Nanobody changes against a DUF930 domain

A valine sits on one of the target's strands, flanked by an alanine, a glycine and a tyrosine, in a patch that offers both flat surface and accessible backbone. The target is a DUF930 domain-containing protein from Stappiaceae, possibly just one domain of it, and the binder is a nanobody. All structures and binding outcomes here are computed, not measured.

Target sequence: MRSNVDGVGHSRLQFCALEAMEQVGTYTQELRPDRLVPYALKTTVQNGLELYAPAGAVRSQGNWYELAYRCLLNEAGDRVMDFQFVLGPPVPENLWDDHGLAAVH

Starting nanobody: QVKLQESGGGLVQPGESLTLSCAVSVRDFSYYDMGWYRQAPGKQREMVASIMVFGSTEYLDSVKGRFTVSRDNTKNTVKLQMNSLKPEDTAIYYCNAENIFDPPGDGYWGQGTQVTVSS

Predicted structure:
């Protein structure tokens, strides 16, 4: 038995990040998302049950891609009720270190 | 290359309506937050309305309830419906596009379209 919980409440960010990676992976056969940083290039915004990530990043096969998404959660914060995203271009490699975007770690 | 072209301006009487349109020549229109700005002679340019990539909108307080911004991602257009026009709405109206993946900056601008509300 193993827990993937980090021990304290980031569950809304985690549910939205998991949904984002699933949606991107369904959208395109070229990516296999394995990591997402919601606030990579800009901070996230929360308004009620809505989480907006204007400048996140998603990793696939050692490369990072810009990702913007909007995630609407149920009141309990454990189910995604609506989701929209725009998959952007690769994040320039010279920005990876400053934004915590690891290729292999 | 991003190119924006506004249309729909003109001369109207107070209380009348106009619809401005902005045609955007760009490959990935869904990447862009769009805005309408206006500038009257001798005044600073001001944001009138904006519409974000996921559809949220903002309005200048003095136009709330009278103006409505909308976008059509299949036609690469943004429209501004201006109702109950007043003489103080007289200005050149500019369309602005800002790529959400670019660093913060000035974005791209059209040449503007004149709206004149007779006094």
């Amino acid at each position: 038995m193993r827990s993937n919980v980090d021990g304290v409440g980031h569950s809304r960010l985690q549910f939205c990040a998991l949904e984002a990676m699933e949606q991107v992976g369904t959208y395109t056969q070229e990516l296999r998302p394995d990591r997402l940083v919601p606030y990579a290039l800009k901070t996230t915004v929360q308004n009620g049950l809505e989480l907006y990530a204007p400048a996140g990043a998603v990793r696939s096969q050692g490369n990072w891609y810009e990702l913007a998404y909007r995630c609407l959660l149920n009141e309990a914060g454990d189910r995604v009720m609506d989701f929209q995203f725009v998959l952007g271009p690769p994040v320039p490699e010279n920005l990876w270190d400053d934004h915590g975007l690891a290729a292999v770690h | 290359q991003v190119k924006l072209q506004e249309s729909g301006g003109g001369l109207v009487q107070p209380g009348e309506s106009l619809t401005l349109s902005c045609a955007v020549s760009v490959r990935d229109f869904s990447y862009y937050d769009m805005g309408w700005y206006r500038q009257a002679p001798g005044k600073q340019r001001e944001m009138v309305a904006s519409i974000m990539v996921f559809g949220s909108t903002e309005y200048l307080d003095s136009v709330k309830g009278r103006f409505t911004v909308s976008r059509d991602n299949t036609k690469n257009t943004v429209k501004l419906q201006m109702n109950s026009l007043k003489p103080e709405d007289t200005a050149i109206y500019y369309c602005n596009a800002e790529n959400i993946f670019d660093p913060p900056g000035d974005g791209y601008w059209g040449q503007g379209t004149q709206v004149t509300v007779s006094s």

Numbering runs sequentially along each chain rather than following an antibody scheme, and every change is to the binder. That valine is the target's V86, and three binder rings meet it at the start. Y31 in CDR1 also lies against target G88 and hydrogen-bonds to the L87 backbone. F54 in CDR2 also covers target Y52, A68, Y69, R70, Q84 and F85, while F101 in CDR3 spans E66 to A68 and V86 to P89. The starting design is the first lead.

Trial 1. With Y31H+F54V+F101I, the modelled interface deteriorates sharply. No reliable binding position emerges, so new contacts cannot be read. Histidine shortens the reach toward the target's L87 backbone, and two branched side chains replace flat rings around V86. Lost coverage is a likely cause, though the three changes cannot be separated.

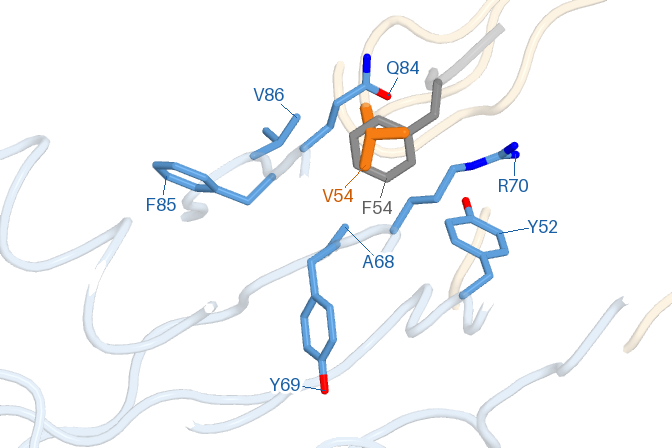
F54V beside target Y52, A68, R70 and V86, with the old side chain gray, the new one orange and target residues blue. Throughout, dashed lines are the polar contacts of just the one model drawn; only those that persist from model to model count as bonds in the text.

Trial 2. V53I+E98R is expected to enhance affinity. In CDR2, V53 has no lasting contact with the target, whereas isoleucine, a carbon longer, reaches V86. Position 98 in CDR3 makes no steady contact with either charge. The added nonpolar packing is a plausible explanation, but the charge reversal may contribute. Both changes enter the current lead.

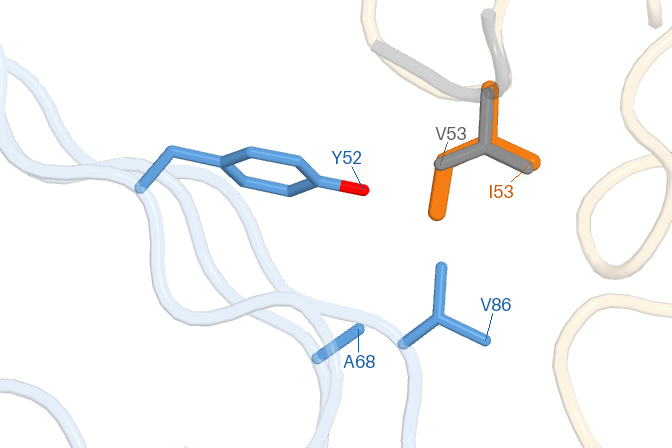
V53I with target Y52, A68 and V86.

Trial 3. S30N+Y31I+F101Y is expected to hurt badly, and the current lead stays. The model cannot place this variant with confidence. Isoleucine has no polar group to take over Y31's bond to the target's L87 backbone, and tyrosine adds a hydroxyl to a ring that lies against target E66, V86, G88 and P89. Either could matter more than the change to S30, which only grazes V86.

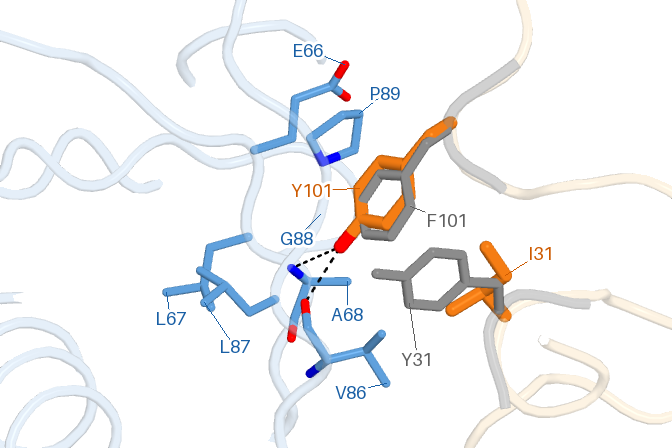
F101Y and Y31I with target E66, A68 and V86 to P89.

Trial 4. Under S30N+P104S+G107H, the modelled interface improves. N30 in CDR1 brushes target V86 just as serine does, and CDR3 positions 104 and 107 have no stable target contact before or after. The contacts do not explain the gain, although exchanging a proline and a glycine could alter the loop's preferred shape. All three changes are carried forward.

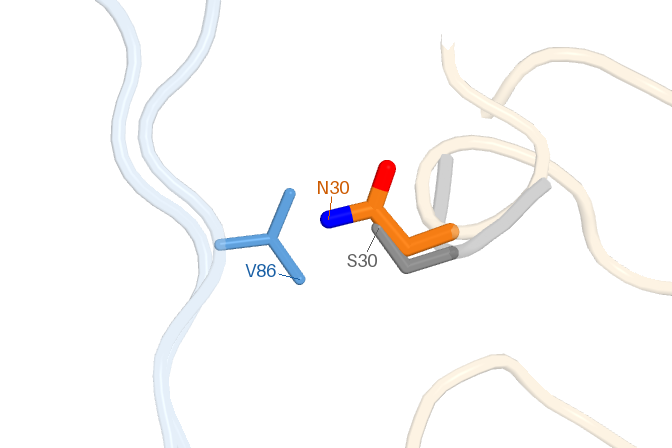
S30N next to target V86.

Trial 5. M52E+D106E is expected to reduce affinity greatly and is not kept. Neither M52 in CDR2 nor D106 in CDR3 holds a steady contact in the current lead, yet the variant has no dependable docked position. One change adds a negative charge and the other lengthens an acidic side chain. An indirect effect on the loops is possible, but the contacts give no reason.

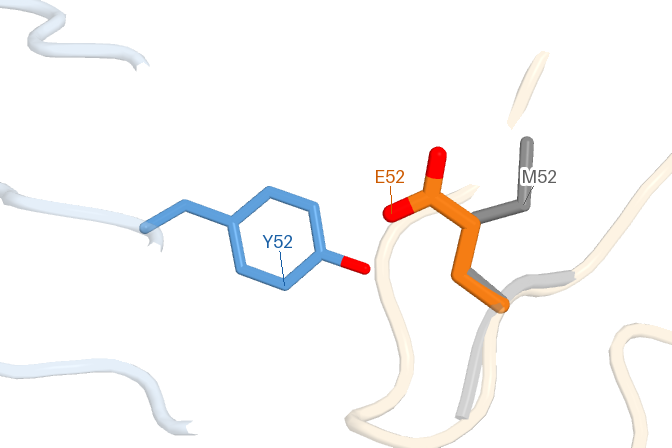
M52E near target Y52, with the variant laid onto the earlier design's pose.

Trial 6. Y31W+F54A+F101L makes the modelled interface deteriorate severely, leaving the current lead in place. No trustworthy complex is predicted. Alanine removes the whole ring that F54 sets among target Y52, A68, R70 and V86. Tryptophan brings more bulk and a differently placed donor to position 31, and leucine offers less flat surface at 101.

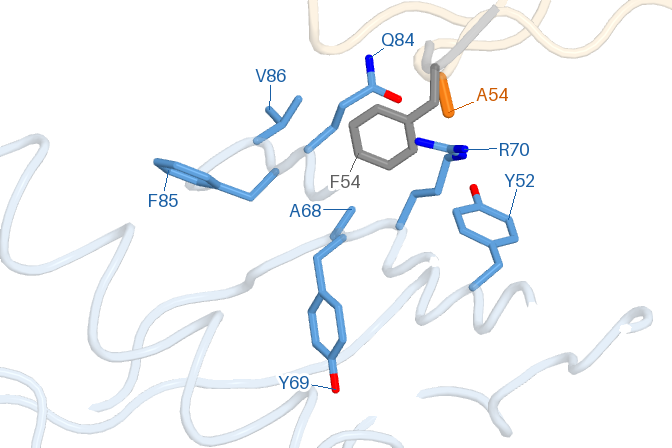
F54A among target Y52, A68, R70 and V86, superposed on the earlier design's pose.

Trial 7. N30T+F54I is expected to hurt a great deal and is dropped. The binding position becomes uncertain even with Y31 and F101 intact. Since N30 only skims target V86, suspicion falls mainly on F54I. Isoleucine is nonpolar too, but its shorter, branched shape probably cannot bridge the target's Y52, A68 to R70 and Q84 to V86 as a ring does.

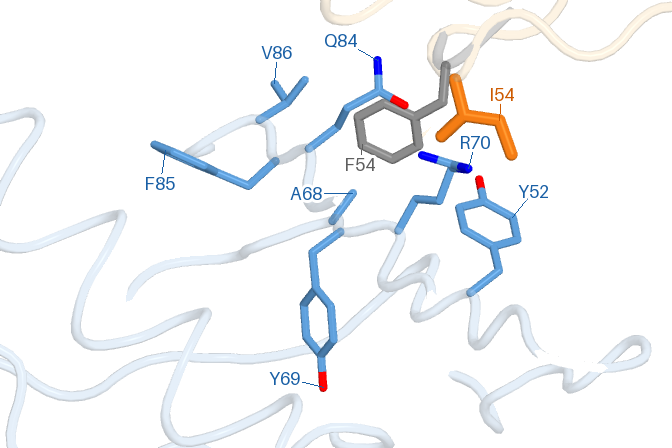
F54I with target Y52, A68 to R70 and Q84 to V86, shown on the earlier design's pose.

Trial 8. For N30V+F54I, the modelled interface again deteriorates sharply, and the current lead is unchanged. A nonpolar valine at 30, in place of the previous trial's threonine, still yields no credible placement. The shared loss of F54's broad packing is the simplest reading, although both variants also put a branched side chain at 30.

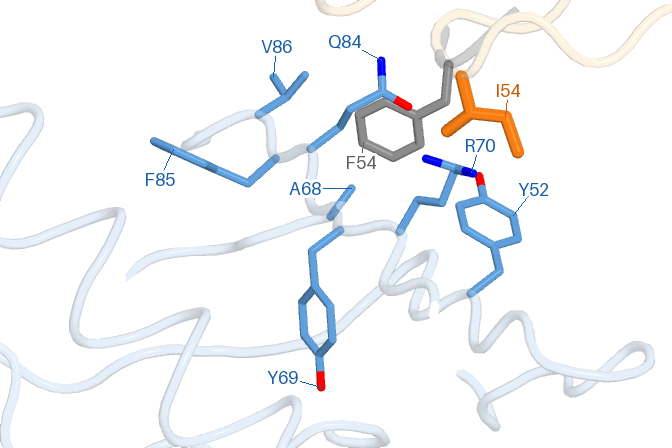
F54I facing target Y52, R70, Q84 and V86, overlaid on the earlier design's pose.

Trial 9. Y31F+I53V+I100K is expected to reduce affinity steeply, so it is set aside. The model finds no firm arrangement for the two chains. Phenylalanine keeps the ring at 31 but lacks the hydroxyl that presumably bonds to the target's L87 backbone. Valine shortens the side chain reaching target V86, and lysine puts a charge where I100 in CDR3 lightly touches the target's nonpolar A68. Each is a plausible cost.

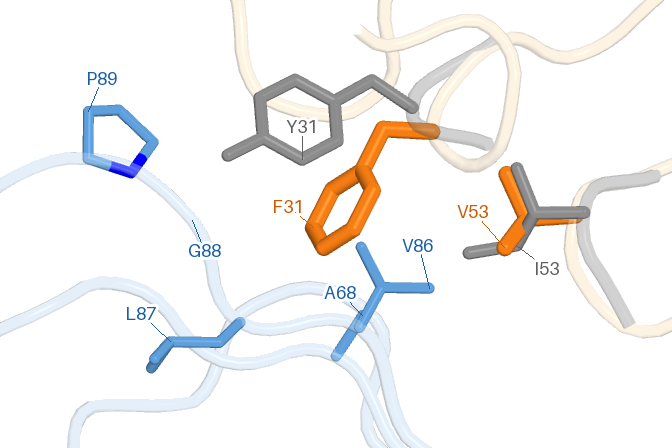
Y31F and I53V with target A68 and V86 to P89, the variant placed on the earlier design's pose.

Trial 10. I53V+S56T+H107Q is expected to hurt, and the current lead holds. Shortening I53 to valine removes its packing against target V86. Position 56 in CDR2 and position 107 in CDR3 remain without steady target contacts. The visible loss mirrors the contact gained in trial 2, which supports a role for isoleucine's extra reach without isolating it.

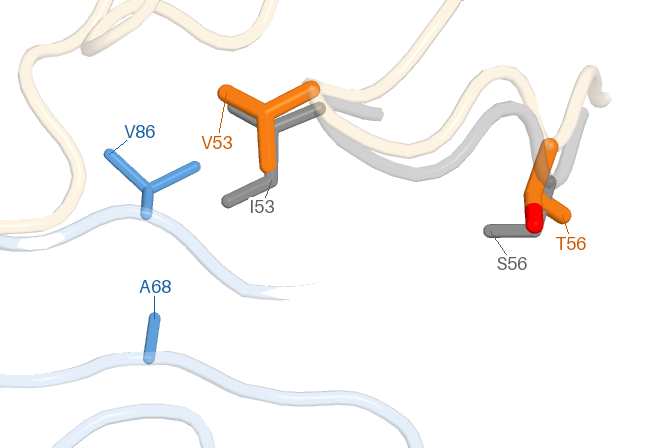
I53V and S56T with target A68 and V86.

Trial 11. With Y31L+F54I+F101Y, the modelled interface deteriorates markedly, and nothing is carried forward. The variant cannot be positioned reliably. Leucine gives up the side-chain hydrogen bonding available at 31, isoleucine removes the ring at 54, and tyrosine makes the ring at 101 longer and more polar. The result suggests that general hydrophobicity is not enough around target V86.

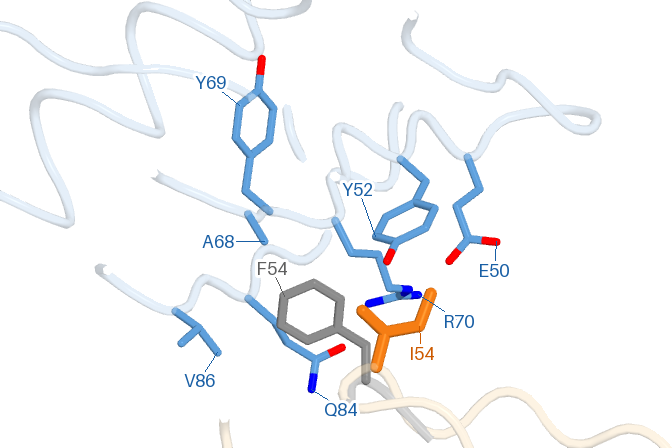
F54I with target E50, Y52, A68, R70 and V86, fitted onto the earlier design's pose.

Trial 12. N30D+F101L is expected to hurt heavily and is discarded. Y31 and F54 remain, yet no convincing binding position appears. F101 lies across target E66, A68, V86, G88 and P89, and because glycine has no side chain, a flat ring can settle close to the backbone there. Leucine probably fits that surface less well, though the new negative charge at 30 may share the blame.

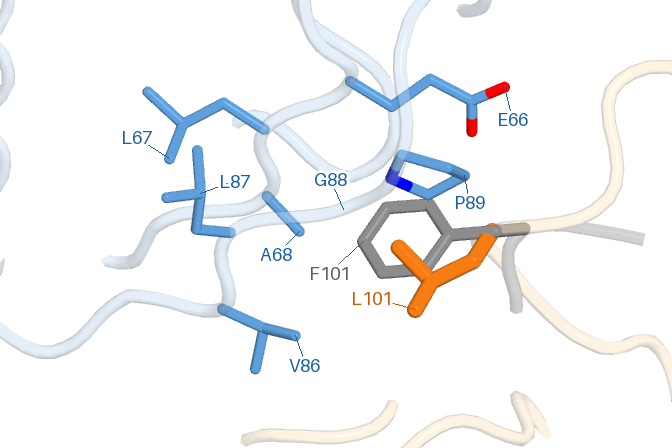
F101L against target E66 to A68 and V86 to P89.

Trial 13. Y31N+F54L+F101L is expected to reduce affinity strongly, and the current lead remains. The predicted placement is again unreliable. Asparagine can form hydrogen bonds but is much shorter than tyrosine, so it may fall short of the target's L87 backbone. The two leucines preserve nonpolar character while giving up the broad ring faces that cover the target's strands.

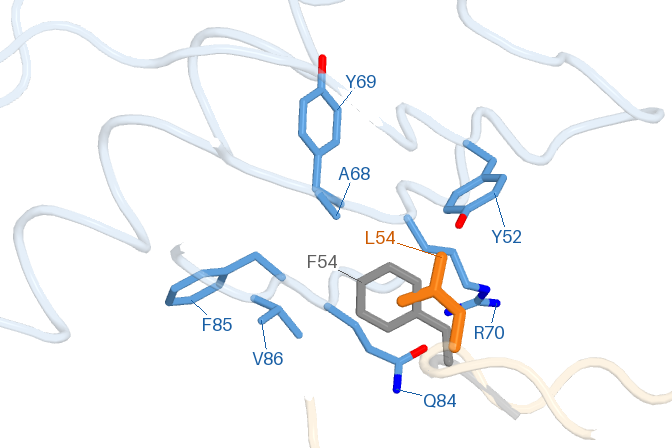
F54L beside target Y52, A68, R70 and V86, mapped onto the earlier design's pose.

Trial 14. Y31F+I100V causes the modelled interface to deteriorate greatly and is not adopted. Here the nanobody docks differently. F31 moves to target Y52 and P54, leaving V86, G88 and the bond to the L87 backbone, while position 100 trades a glancing contact with A68 for packing on V86. Tyrosine's hydroxyl may help fix the binder's orientation, although the smaller side chain at 100 could also encourage the shift.

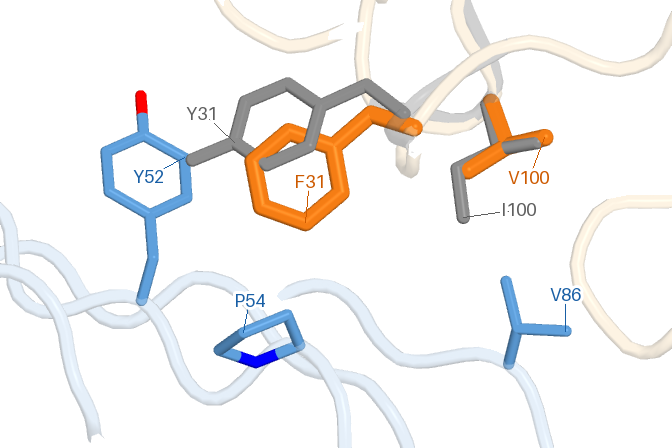
Y31F and I100V with target Y52, P54 and V86, the old binder laid onto the new pose.

Trial 15. Y31V+I53F+F101D is expected to hurt severely, so the current lead stands. No well-defined complex results. Valine loses Y31's ring and hydrogen bond, and phenylalanine may crowd the space where I53 meets target V86. Aspartate replaces F101's nonpolar face with a negative charge near the target's acidic E66, a probable mismatch.

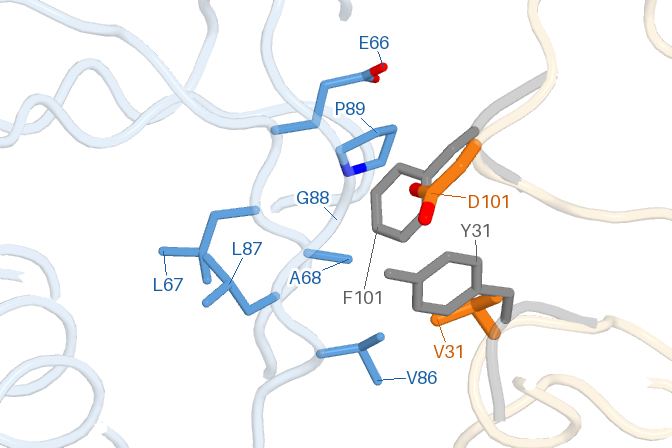
F101D and Y31V with target E66, A68 and V86 to P89, set on the earlier design's pose.

Trial 16. I53V+R98E, which undoes trial 2, is expected to reduce affinity by a large margin and is not kept. Position 53 again loses target V86. R98 lies near the target's similarly charged K42, so glutamate might seem the better partner, but E98 makes no steady contact. F101 picks up target L67 without rescuing the design. The larger drop than in trial 10 hints that arginine helps in a way the contacts do not show.

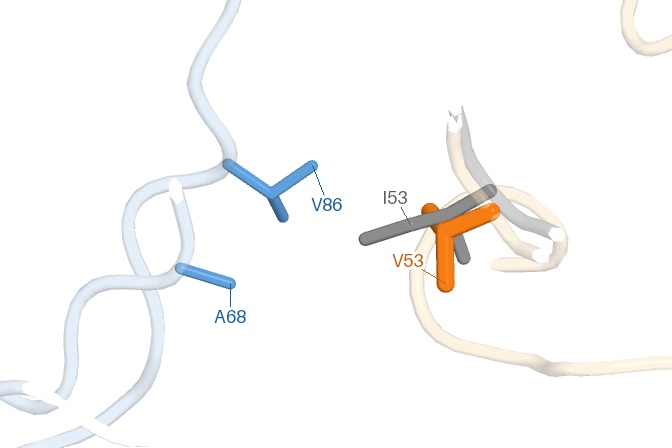
I53V with target A68 and V86.

Trial 17. With M52E+E58K+P103L, the modelled interface improves. In CDR3, L103 grazes target L41, E66 and L95, where proline has no steady contact, and F101 gains packing on L67. In CDR2, E52 lightly touches the target's Y52, while position 58 still has no lasting contact. Leucine's reach toward two target leucines may help, but no change is isolated. M52E is evidently tolerated here, so the loss in trial 5 may reflect D106E or the different combination. This variant becomes the current lead.

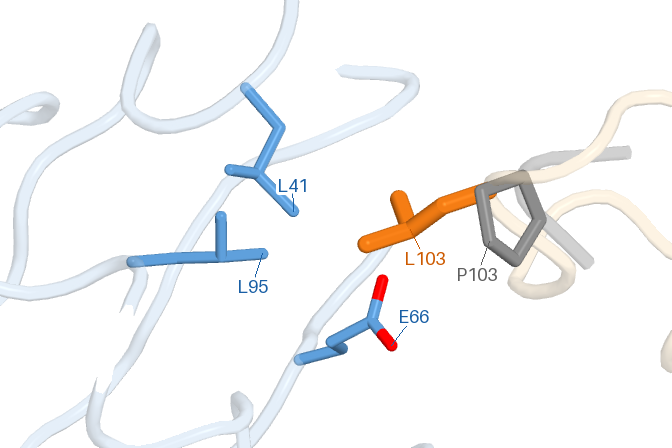
P103L with target L41, E66 and L95.

The best design overall is that of trial 17, which carries S30N+M52E+V53I+E58K+E98R+P103L+P104S+G107H. Its interface is confidently modelled and is predicted to be far better than the starting one.

Final nanobody: QVKLQESGGGLVQPGESLTLSCAVSVRDFNYYDMGWYRQAPGKQREMVASIEIFGSTKYLDSVKGRFTVSRDNTKNTVKLQMNSLKPEDTAIYYCNARNIFDLSGDHYWGQGTQVTVSS

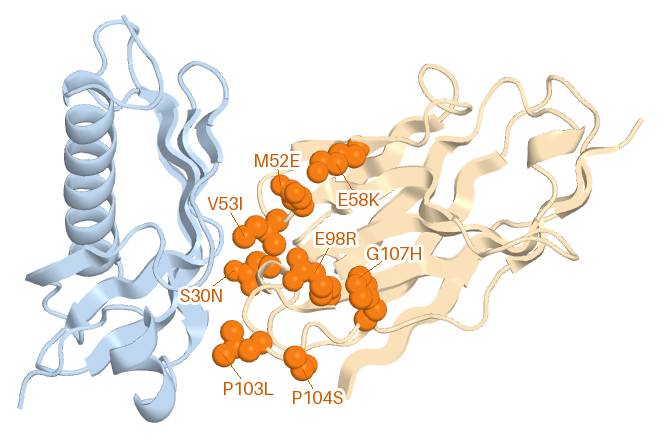
The whole final complex, with the target pale blue, the binder pale orange and side chains that differ from the start as orange spheres.

The predictions favor three binder rings around target V86. Position 31 prefers tyrosine, which both packs and hydrogen-bonds to the L87 backbone. Position 54 prefers phenylalanine, spread over target Y52, A68 to R70 and Q84 to V86. Position 101 prefers phenylalanine too, across E66 to A68 and V86 to P89. Every variant that alters one of these rings fares far worse, though always in company with other changes.

Beside that core, the predictions favor isoleucine at 53, long enough to reach V86, and keeping the pairing with R98 despite the nearby target K42. Gains come from changes around the rings, including the set that brings L103 toward target L41 and L95. The computed results argue against small or aliphatic replacements for the rings, loss of the hydroxyl at 31, a hydroxyl or acid at 101, and shortening 53 to valine.